The starting design is an antibody Fv modelled against the small ribosomal subunit protein eS12.

Target: MAEETSLVADKVPEPAVIDAVADAMPDSLEDALRIVLMKARETNGLICGLSEVTRALDRRTAHLCVLADDCEDEEYKKLVTALAKQNNIDLVSMDEREKLAQWAGLTRMAADGSVRKTLKCSCLAVRDFGERTKALDYLLSQLQ

Starting design: VH: QVQLTESGPGLVAPSQSLSITCTVSGFFLSLHSMHWVRQPPGKGLEWLVVIRSDGKAYYNSALKSRLSISKDNSKSQVFLKMNSLQTDDTAMYYCARLSSMGYWGQGTTLTVSS VL: DIELTQSPATLSVTPGDSVSLSCRASQSVDNLLHWYQQKSHESPRLLIKYAKILSSGIPSRFSGSGSGTDFTLSINSVETEDFGMYFCQQYGTKLSTFGGGTKLEIK

This is the structural model for those sequences.
């Protein structure tokens, strides 16, 4: 089988690696956010999908919302922003939806000679952060 | 509320250097790309440079030798420097978050004149 | 080095007319083409993103079409507030460029 290393190398790290990195002081806000999302994914704490995120914000089941600046749907961005503000949920914007999708583990390789695909995710909500970590503490301290 | 505010010297003599600052609020500079764009009086928009969230920069090829960009994430500031100014560098200088959102500052005017 | 060529340079119309503005790229930019409006003494305002998607708050009389190298901004029934400059912009992962602009002016 011919291997394309780029997609496999960018997939979610093994759980032991995620745990070790999450317990270290992150290098930056971007690193903290990435680690927190990867950790939340391990515990099924991520909500993906436009309708699912909207519902989670409206019902206050989300603790954090992350919105990609290059989301194509301007009206959705306005809705998410208003719902997060209305319900006192932290909203963090970041530049690229492809980067966000990678952090959330939404990259699939179509092996065996087929076209590679990255699942689109312009917005995430975090329902459950999982265990308290230094990365989470750092992230939350920056959002105050 | 996303805000971008440029500040600069206003008037500079030829052969001197431009230093302008963009101060941002309402978002984290460490998570976004920032751009500089200029517009000479009565003319079109000219893209100058981007500094990405990770600090990597890409410059307009025609101006690359005279431009540099940097930022300080903790101060929420982006800095543009342009060397060897000439009168045709007279323009409005904007900082912007240009992805699909299109946030622009009000701009700061630079006049290069002796 | 992607160049964007806008035409015409100036378009003189009477309010109520429908118009089309052209932007042509020197090589394919897929759908990564955006349209801005700029009125005198104002910062540019995003009208259309990704060739076809209307930005928030922009009247439905504006629309965009095209992909690859040929793009069109259409204004159905121009209103007096629509006069001004229009720019197309492309950006990829590194570099960006603007077209030279089309001035929409009252006839």
């Amino acid at each position: 089988m011919a291997e394309e290393t780029s997609l496999v190398a960018d997939k979610v790290p093994e759980p032991a690696v995620i745990d070790a990195v999450a317990d270290a002081m992150p290098d930056s806000l971007e690193d903290a956010l990435r680690i927190v999302l990867m950790k939340a994914r391990e515990t099924n704490g991520l909500i993906c999908g436009l309708s699912e995120v909207t519902r989670a914000l409206d019902r206050r089941t989300a603790h954090l919302c992350v919105l990609a600046d290059d989301c194509e749907d301007e009206e959705y961005k306005k809705l998410v922003t208003a719902l997060a503000k209305q319900n006192n949920i932290d909203l963090v914007s970041m530049d690229e939806r492809e980067k966000l999708a990678q952090w959330a583990g939404l990259t699939r390789m179509a092996a065996d000679g087929s076209v590679r695909k990255t699942l689109k995710c312009s917005c995430l909500a975090v329902r459950d952060f999982g265990e308290r970590t230094k990365a989470l503490d750092y992230l939350l301290s920056q959002l105050q | 509320q996303v805000q971008l505010t440029e500040s600069g010297p206003g008037l500079v003599a030829p052969s001197q250097s431009l230093s302008i600052t963009c101060t941002v609020s309402g978002f984290f500079l460490s998570l976004h790309s920032m751009h500089w764009v200029r517009q000479p009086p009565g003319k079109g928009l000219e893209w100058l440079v981007v500094i990405r969230s990770d600090g990597k920069a890409y410059y307009n090829s025609a101006l690359k030798s005279r431009l540099s960009i940097s930022k300080d994430n903790s101060k929420s500031q982006v800095f543009l420097k342009m060397n060897s100014l000439q009168t045709d560098d007279t323009a409005m200088y904007y900082c912007a978050r240009l992805s699909s959102m299109g946030y622009w500052g009000q701009g700061t005017t630079l006049t290069v004149s002796s | 080095d992607i160049e964007l060529t806008q035409s015409p340079a100036t378009l003189s119309v009477t309010p109520g007319d429908s118009v089309s503005l052209s932007c042509r790229a020197s090589q394919s930019v897929d759908n990564l083409l955006h349209w801005y409006q700029q009125k005198s003494h104002e910062s540019p305002r995003l009208l259309i993103k990704y060739a076809k998607i209307l930005s928030s708050g922009i009247p439905s009389r504006f629309s965009g079409s095209g992909s690859g190298t040929d793009f069109t901004l259409s204004i159905n029934s121009v209103e007096t507030e629509d006069f001004g400059m229009y720019f197309c912009q492309q950006y990829g992962t590194k570099l960006s460029t603007f077209g030279g602009g089309t001035k929409l002016e009252i006839k």

Numbering runs sequentially along each chain, and binder residues are marked VH or VL. All structures and binding outcomes here are computer predictions, with nothing measured in the lab.

In CDR-H1, VH F28 and L31 lie against a hydrophobic patch formed by target L29, L33, M94 and L143, while VH H32 hydrogen-bonds to target S93. Salt bridges join VH R52 to target E96, VH R97 to target D69, and the framework residue VL K49 to target E74. Each step modifies the working design, the best one so far.

The first step replaces S with A at VH position 30. Carrying it, the binder is predicted to bind better. Both side chains only graze target L29 and E30, so the contacts do not explain the gain. VH A30 is kept.

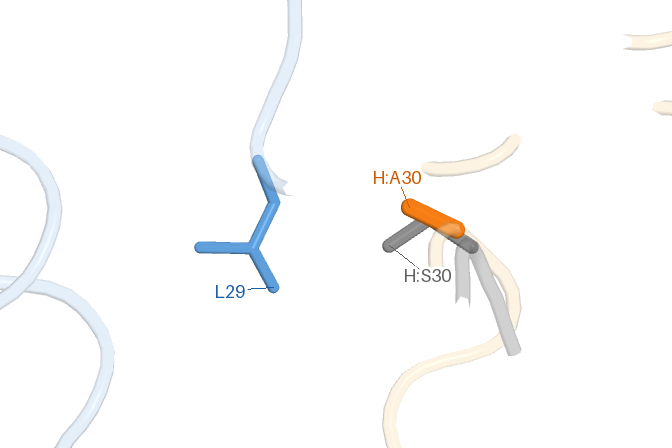
VH S to A at position 30 near target L29, with the old side chain gray, the new one orange and the target blue. Each close-up shows one of several predicted models, with close polar atoms joined by dashes; the text counts only contacts that most of the models share.

Next come S to N at VH position 99 and S to D at VL position 55. Relative to the working design, the pair strengthens the predicted association. VH S99 hydrogen-bonds to target D69, whereas the longer N99 rests against target D95 and bonds to both its backbone and side chain. VH S33 also gains a bond to D95, and VH H32 and M101 pick up contacts with D69, although VH S100 loses its bond to target K77. VL D55 brings a like charge near target E74, where serine made no steady contact. The network around D95 seems the likelier benefit, but this step cannot separate the two replacements. Both are kept.

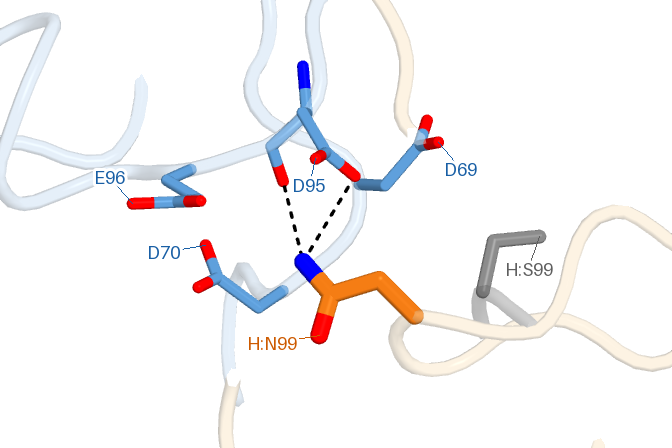
VH S to N at position 99, with target D69, D70, D95 and E96.

A variant with S to A at VH position 53 and D to T at VH position 54 is assessed next. Its predicted binding is far worse, and it has no reliable pose. VH S53 hydrogen-bonds to target E30 and K99, which alanine's methyl cannot do, while VH D54 only brushes E30. The lost hydroxyl is a plausible cause, though untested alone. Neither replacement is kept.

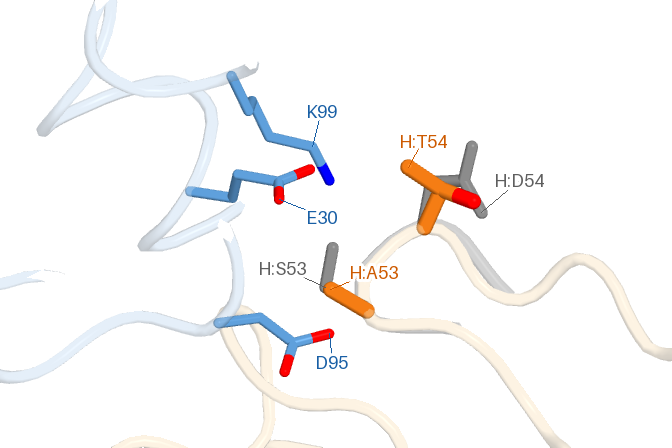
VH S to A at position 53 and D to T at position 54, overlaid on the earlier pose with target E30, D95 and K99.

Carrying R to K at VH position 52 and M to E at VH position 101, the binder has about the same predicted binding. Lysine preserves arginine's salt bridge to target E96. VH E101 gains a bridge to target K77 but sits against the acidic D69, as methionine did, so attraction and repulsion may cancel. The working design stays.

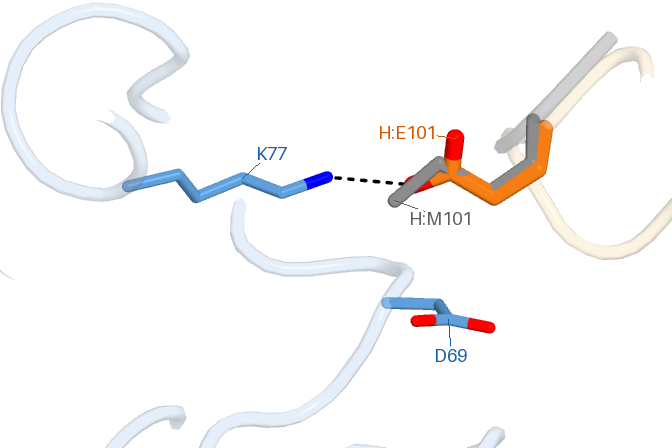
VH M to E at position 101, with target D69 and K77.

Replacing G with Y at VL position 92 weakens the predicted association. Neither residue makes steady contact with the target, and the one gain, VL Y50 against target E72, does not explain the decline. CDR-L3 may depend on glycine's flexibility. Glycine stays.

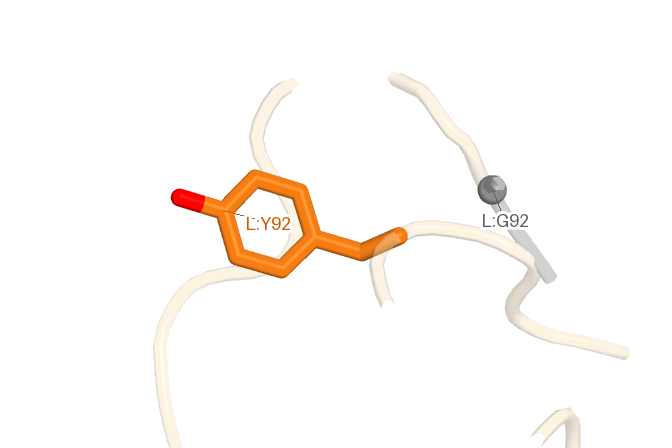
VL G to Y at position 92, with no target residue close enough to draw.

The next variant has K to H at VL position 49 and T to K at VL position 93. Its predicted binding is worse. Histidine, usually uncharged, reduces the salt bridge with target E74 to a hydrogen bond. VL K93 rests on target E96, which threonine only grazed, and bridges to target E98. Meanwhile VH S33 loses its bonds to target D95. The new contacts, including VH S53 to D95 and VH S100 to target K77, apparently fail to cover the losses. Both replacements are dropped.

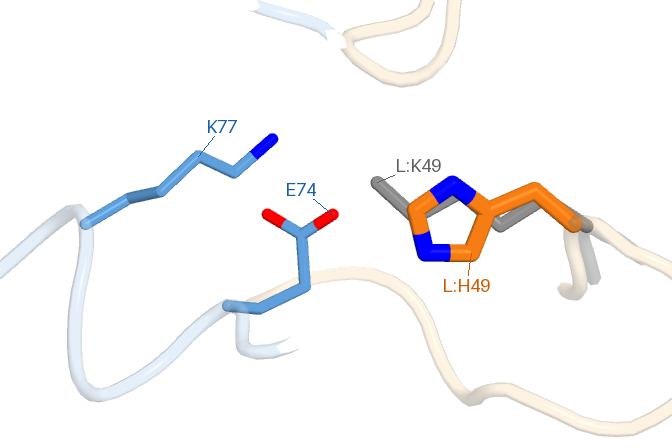
VL K to H at position 49, with target E74 and K77.

Carrying L to Y at VH position 31 and Y to I at VL position 50, the binder is predicted to bind far worse, with no dependable pose. VH L31 nestles among target L29, E30, L33 and M94 and pairs its backbone with that of D95. A bulkier, more polar tyrosine may not fit there. VL Y50 only skims target D70, but its replacement could also contribute. Neither is kept.

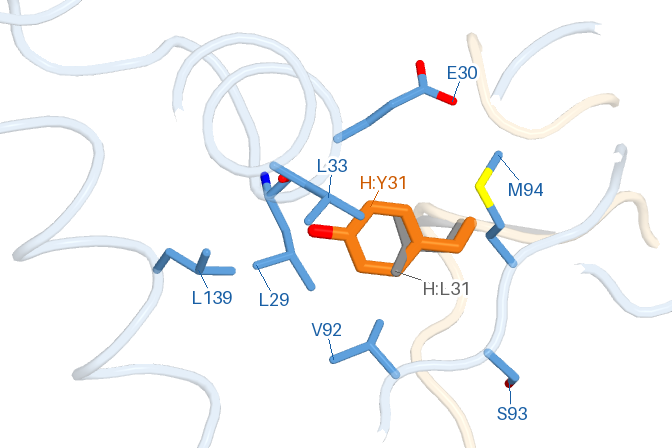
VH L to Y at position 31, overlaid on the earlier pose with target L29, E30, L33, M94 and their neighbours.

Relative to the working design, I to N at VL position 53 weakens the predicted association. Isoleucine lightly touches target E72 and E74. Asparagine grazes only E72 and forms no hydrogen bond, while VL Y50 settles against E72. These small shifts offer no clear explanation. Isoleucine stays.

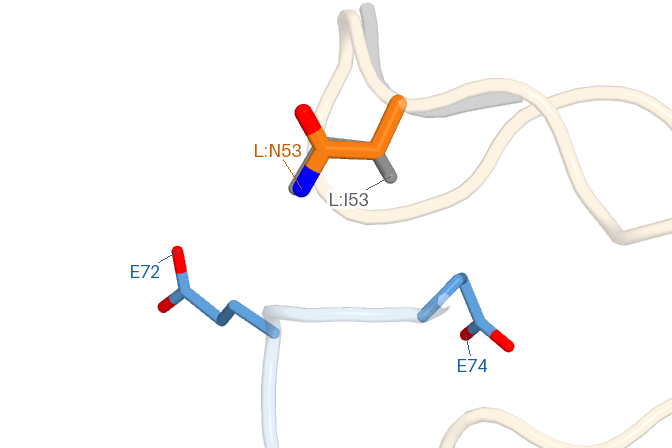
VL I to N at position 53, with target E72 and E74.

The next variant combines S to T at VH position 53, S to E at VH position 100 and K to R at VL position 49. Its predicted binding is far worse, and it cannot be placed with confidence. Threonine keeps the hydroxyl that serine offers target E30 and K99, and arginine keeps the charge facing target E74, but both add bulk. Glutamate puts an acid where VH S100 rests on target D70, inviting repulsion. Any of the three could be responsible, and all are dropped.

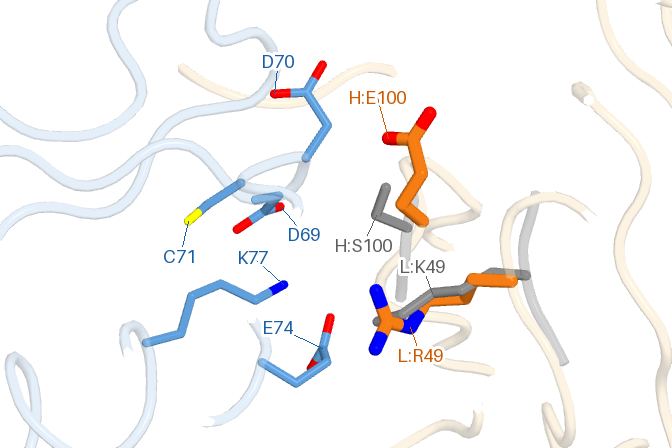
VH S to E at position 100 and VL K to R at position 49, overlaid on the earlier pose with target D69, D70, C71, E74 and K77.

Carrying three VH replacements, D to G at position 54, N to L at position 99 and S to K at position 100, the binder is predicted to bind far worse and lacks a credible pose. Glycine removes only a light contact with target E30, but leucine cannot reproduce asparagine's side-chain hydrogen bonding to target D95. Lysine's charge should suit target D70, yet its length may not. The causes cannot be separated, and none is kept.

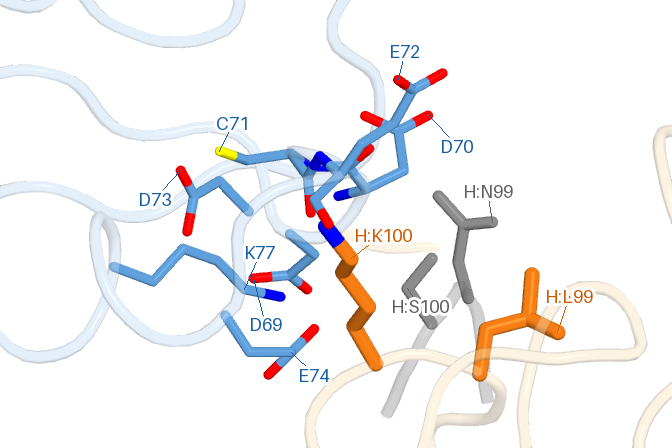
VH S to K at position 100 and N to L at position 99, overlaid on the earlier pose with target D69 through E74 and K77.

Together, F to V at VH position 28, I to L at VL position 53 and L to Y at VL position 54 greatly weaken the predicted association, leaving the pose uncertain. The VH F28 ring lies against target L29, Q142 and L143, a span that valine is probably too small to cover. The two VL residues only skirt target E72 and E74, though their replacements cannot be cleared of blame. All three are dropped.

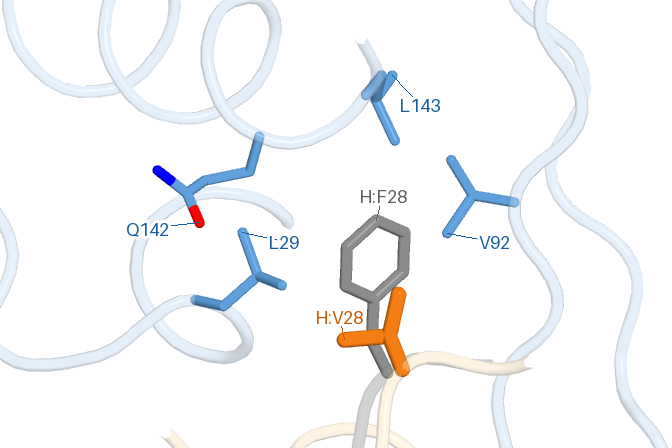
VH F to V at position 28, with target L29, V92, Q142 and L143.

Another variant has only N to S at VH position 99, restoring the starting residue. Its predicted binding is worse. Serine merely brushes target D69, D70 and D95, losing the hydrogen bonds to D95, and VH S100 slips off D70. This isolates asparagine's contribution and suggests that its reach and amide group matter. VH N99 stays.

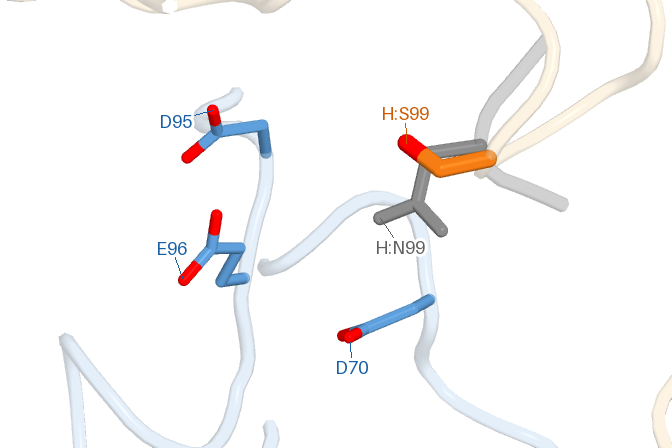
VH N to S at position 99, with target D70, D95 and E96.

Carrying L to R at VL position 54, the binder has essentially unchanged predicted binding. Like leucine, arginine only grazes target E74, and it forms no salt bridge. VH H32 loses its bond to the backbone of target S93 at no evident cost. The working design stays.

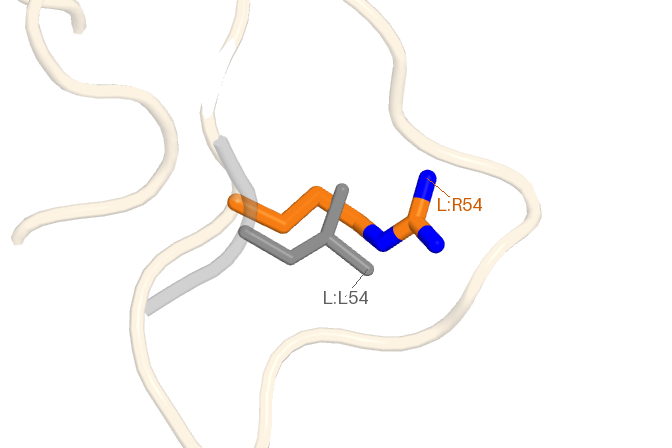
VL L to R at position 54, with no target residue close enough to draw.

Combining R to K at VH position 52, S to G at VH position 100 and L to R at VL position 54 strengthens the predicted association. VH K52 keeps the bridge to target E96, VL R54 remains peripheral, and VH H32 again loses its backbone bond to target S93. Where serine pressed on target D70, glycine only skims D69, D70 and K77. Since the other two replacements appeared in neutral steps, glycine may be the helpful one, perhaps by letting CDR-H3 relax, but it is never tested alone. All three are kept.

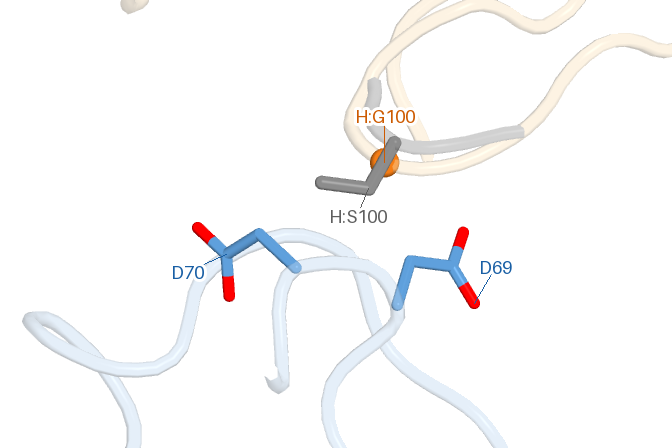
VH S to G at position 100, with target D69 and D70.

A variant with Y to E at VL position 91 and T to S at VL position 93 is assessed next. Its predicted binding is far worse. Serine loses threonine's contact with target E96. Neither residue at VL position 91 steadily touches the target, yet VH N99 loses its hold on target D95. VL Y91 may support CDR-H3 from behind, though the pair leaves that unproven. Both replacements are dropped.

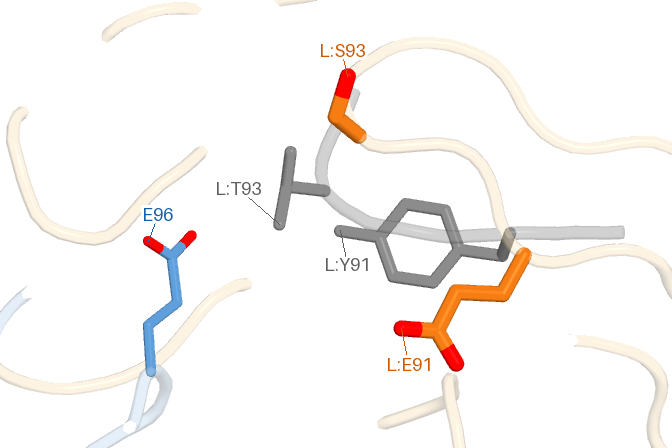
VL T to S at position 93 and Y to E at position 91, with target E96.

The best design overall therefore carries VH A30, K52, N99 and G100 with VL R54 and D55. It has a confidently modelled interface and is predicted to bind far better than the start.

Final design: VH: QVQLTESGPGLVAPSQSLSITCTVSGFFLALHSMHWVRQPPGKGLEWLVVIKSDGKAYYNSALKSRLSISKDNSKSQVFLKMNSLQTDDTAMYYCARLNGMGYWGQGTTLTVSS VL: DIELTQSPATLSVTPGDSVSLSCRASQSVDNLLHWYQQKSHESPRLLIKYAKIRDSGIPSRFSGSGSGTDFTLSINSVETEDFGMYFCQQYGTKLSTFGGGTKLEIK

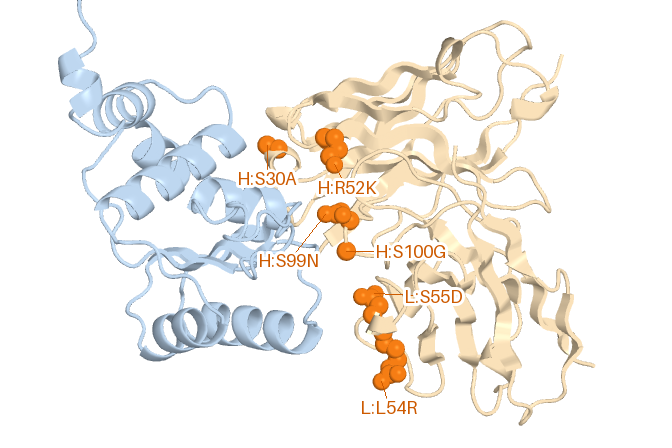
The final complex, with the target pale blue, the binder pale orange and the side chains that differ from the start as orange spheres.

The predictions favor a binder that covers this target's hydrophobic patch with an aromatic ring at VH 28 and leucine at VH 31, and hydrogen-bonds to target D95 through VH S33 and N99. Around that core, they favor histidine at VH 32 for target D69 and S93, serine at VH 53 for target E30 and K99, and positive charges at VH 52, VH 97 and VL 49 facing target E96, D69 and E74. VH 100 appears best kept small.

They disfavor serine at VH 99, asparagine at VL 53 and tyrosine at VL 92. Evidence from combined replacements also argues against resizing the hydrophobic anchors, placing long charged side chains at VH 100, and disturbing VL Y91 and T93. Added salt bridges bring no net predicted gain in the variants that form them, so preserving the fit around target D95 looks like the higher priority.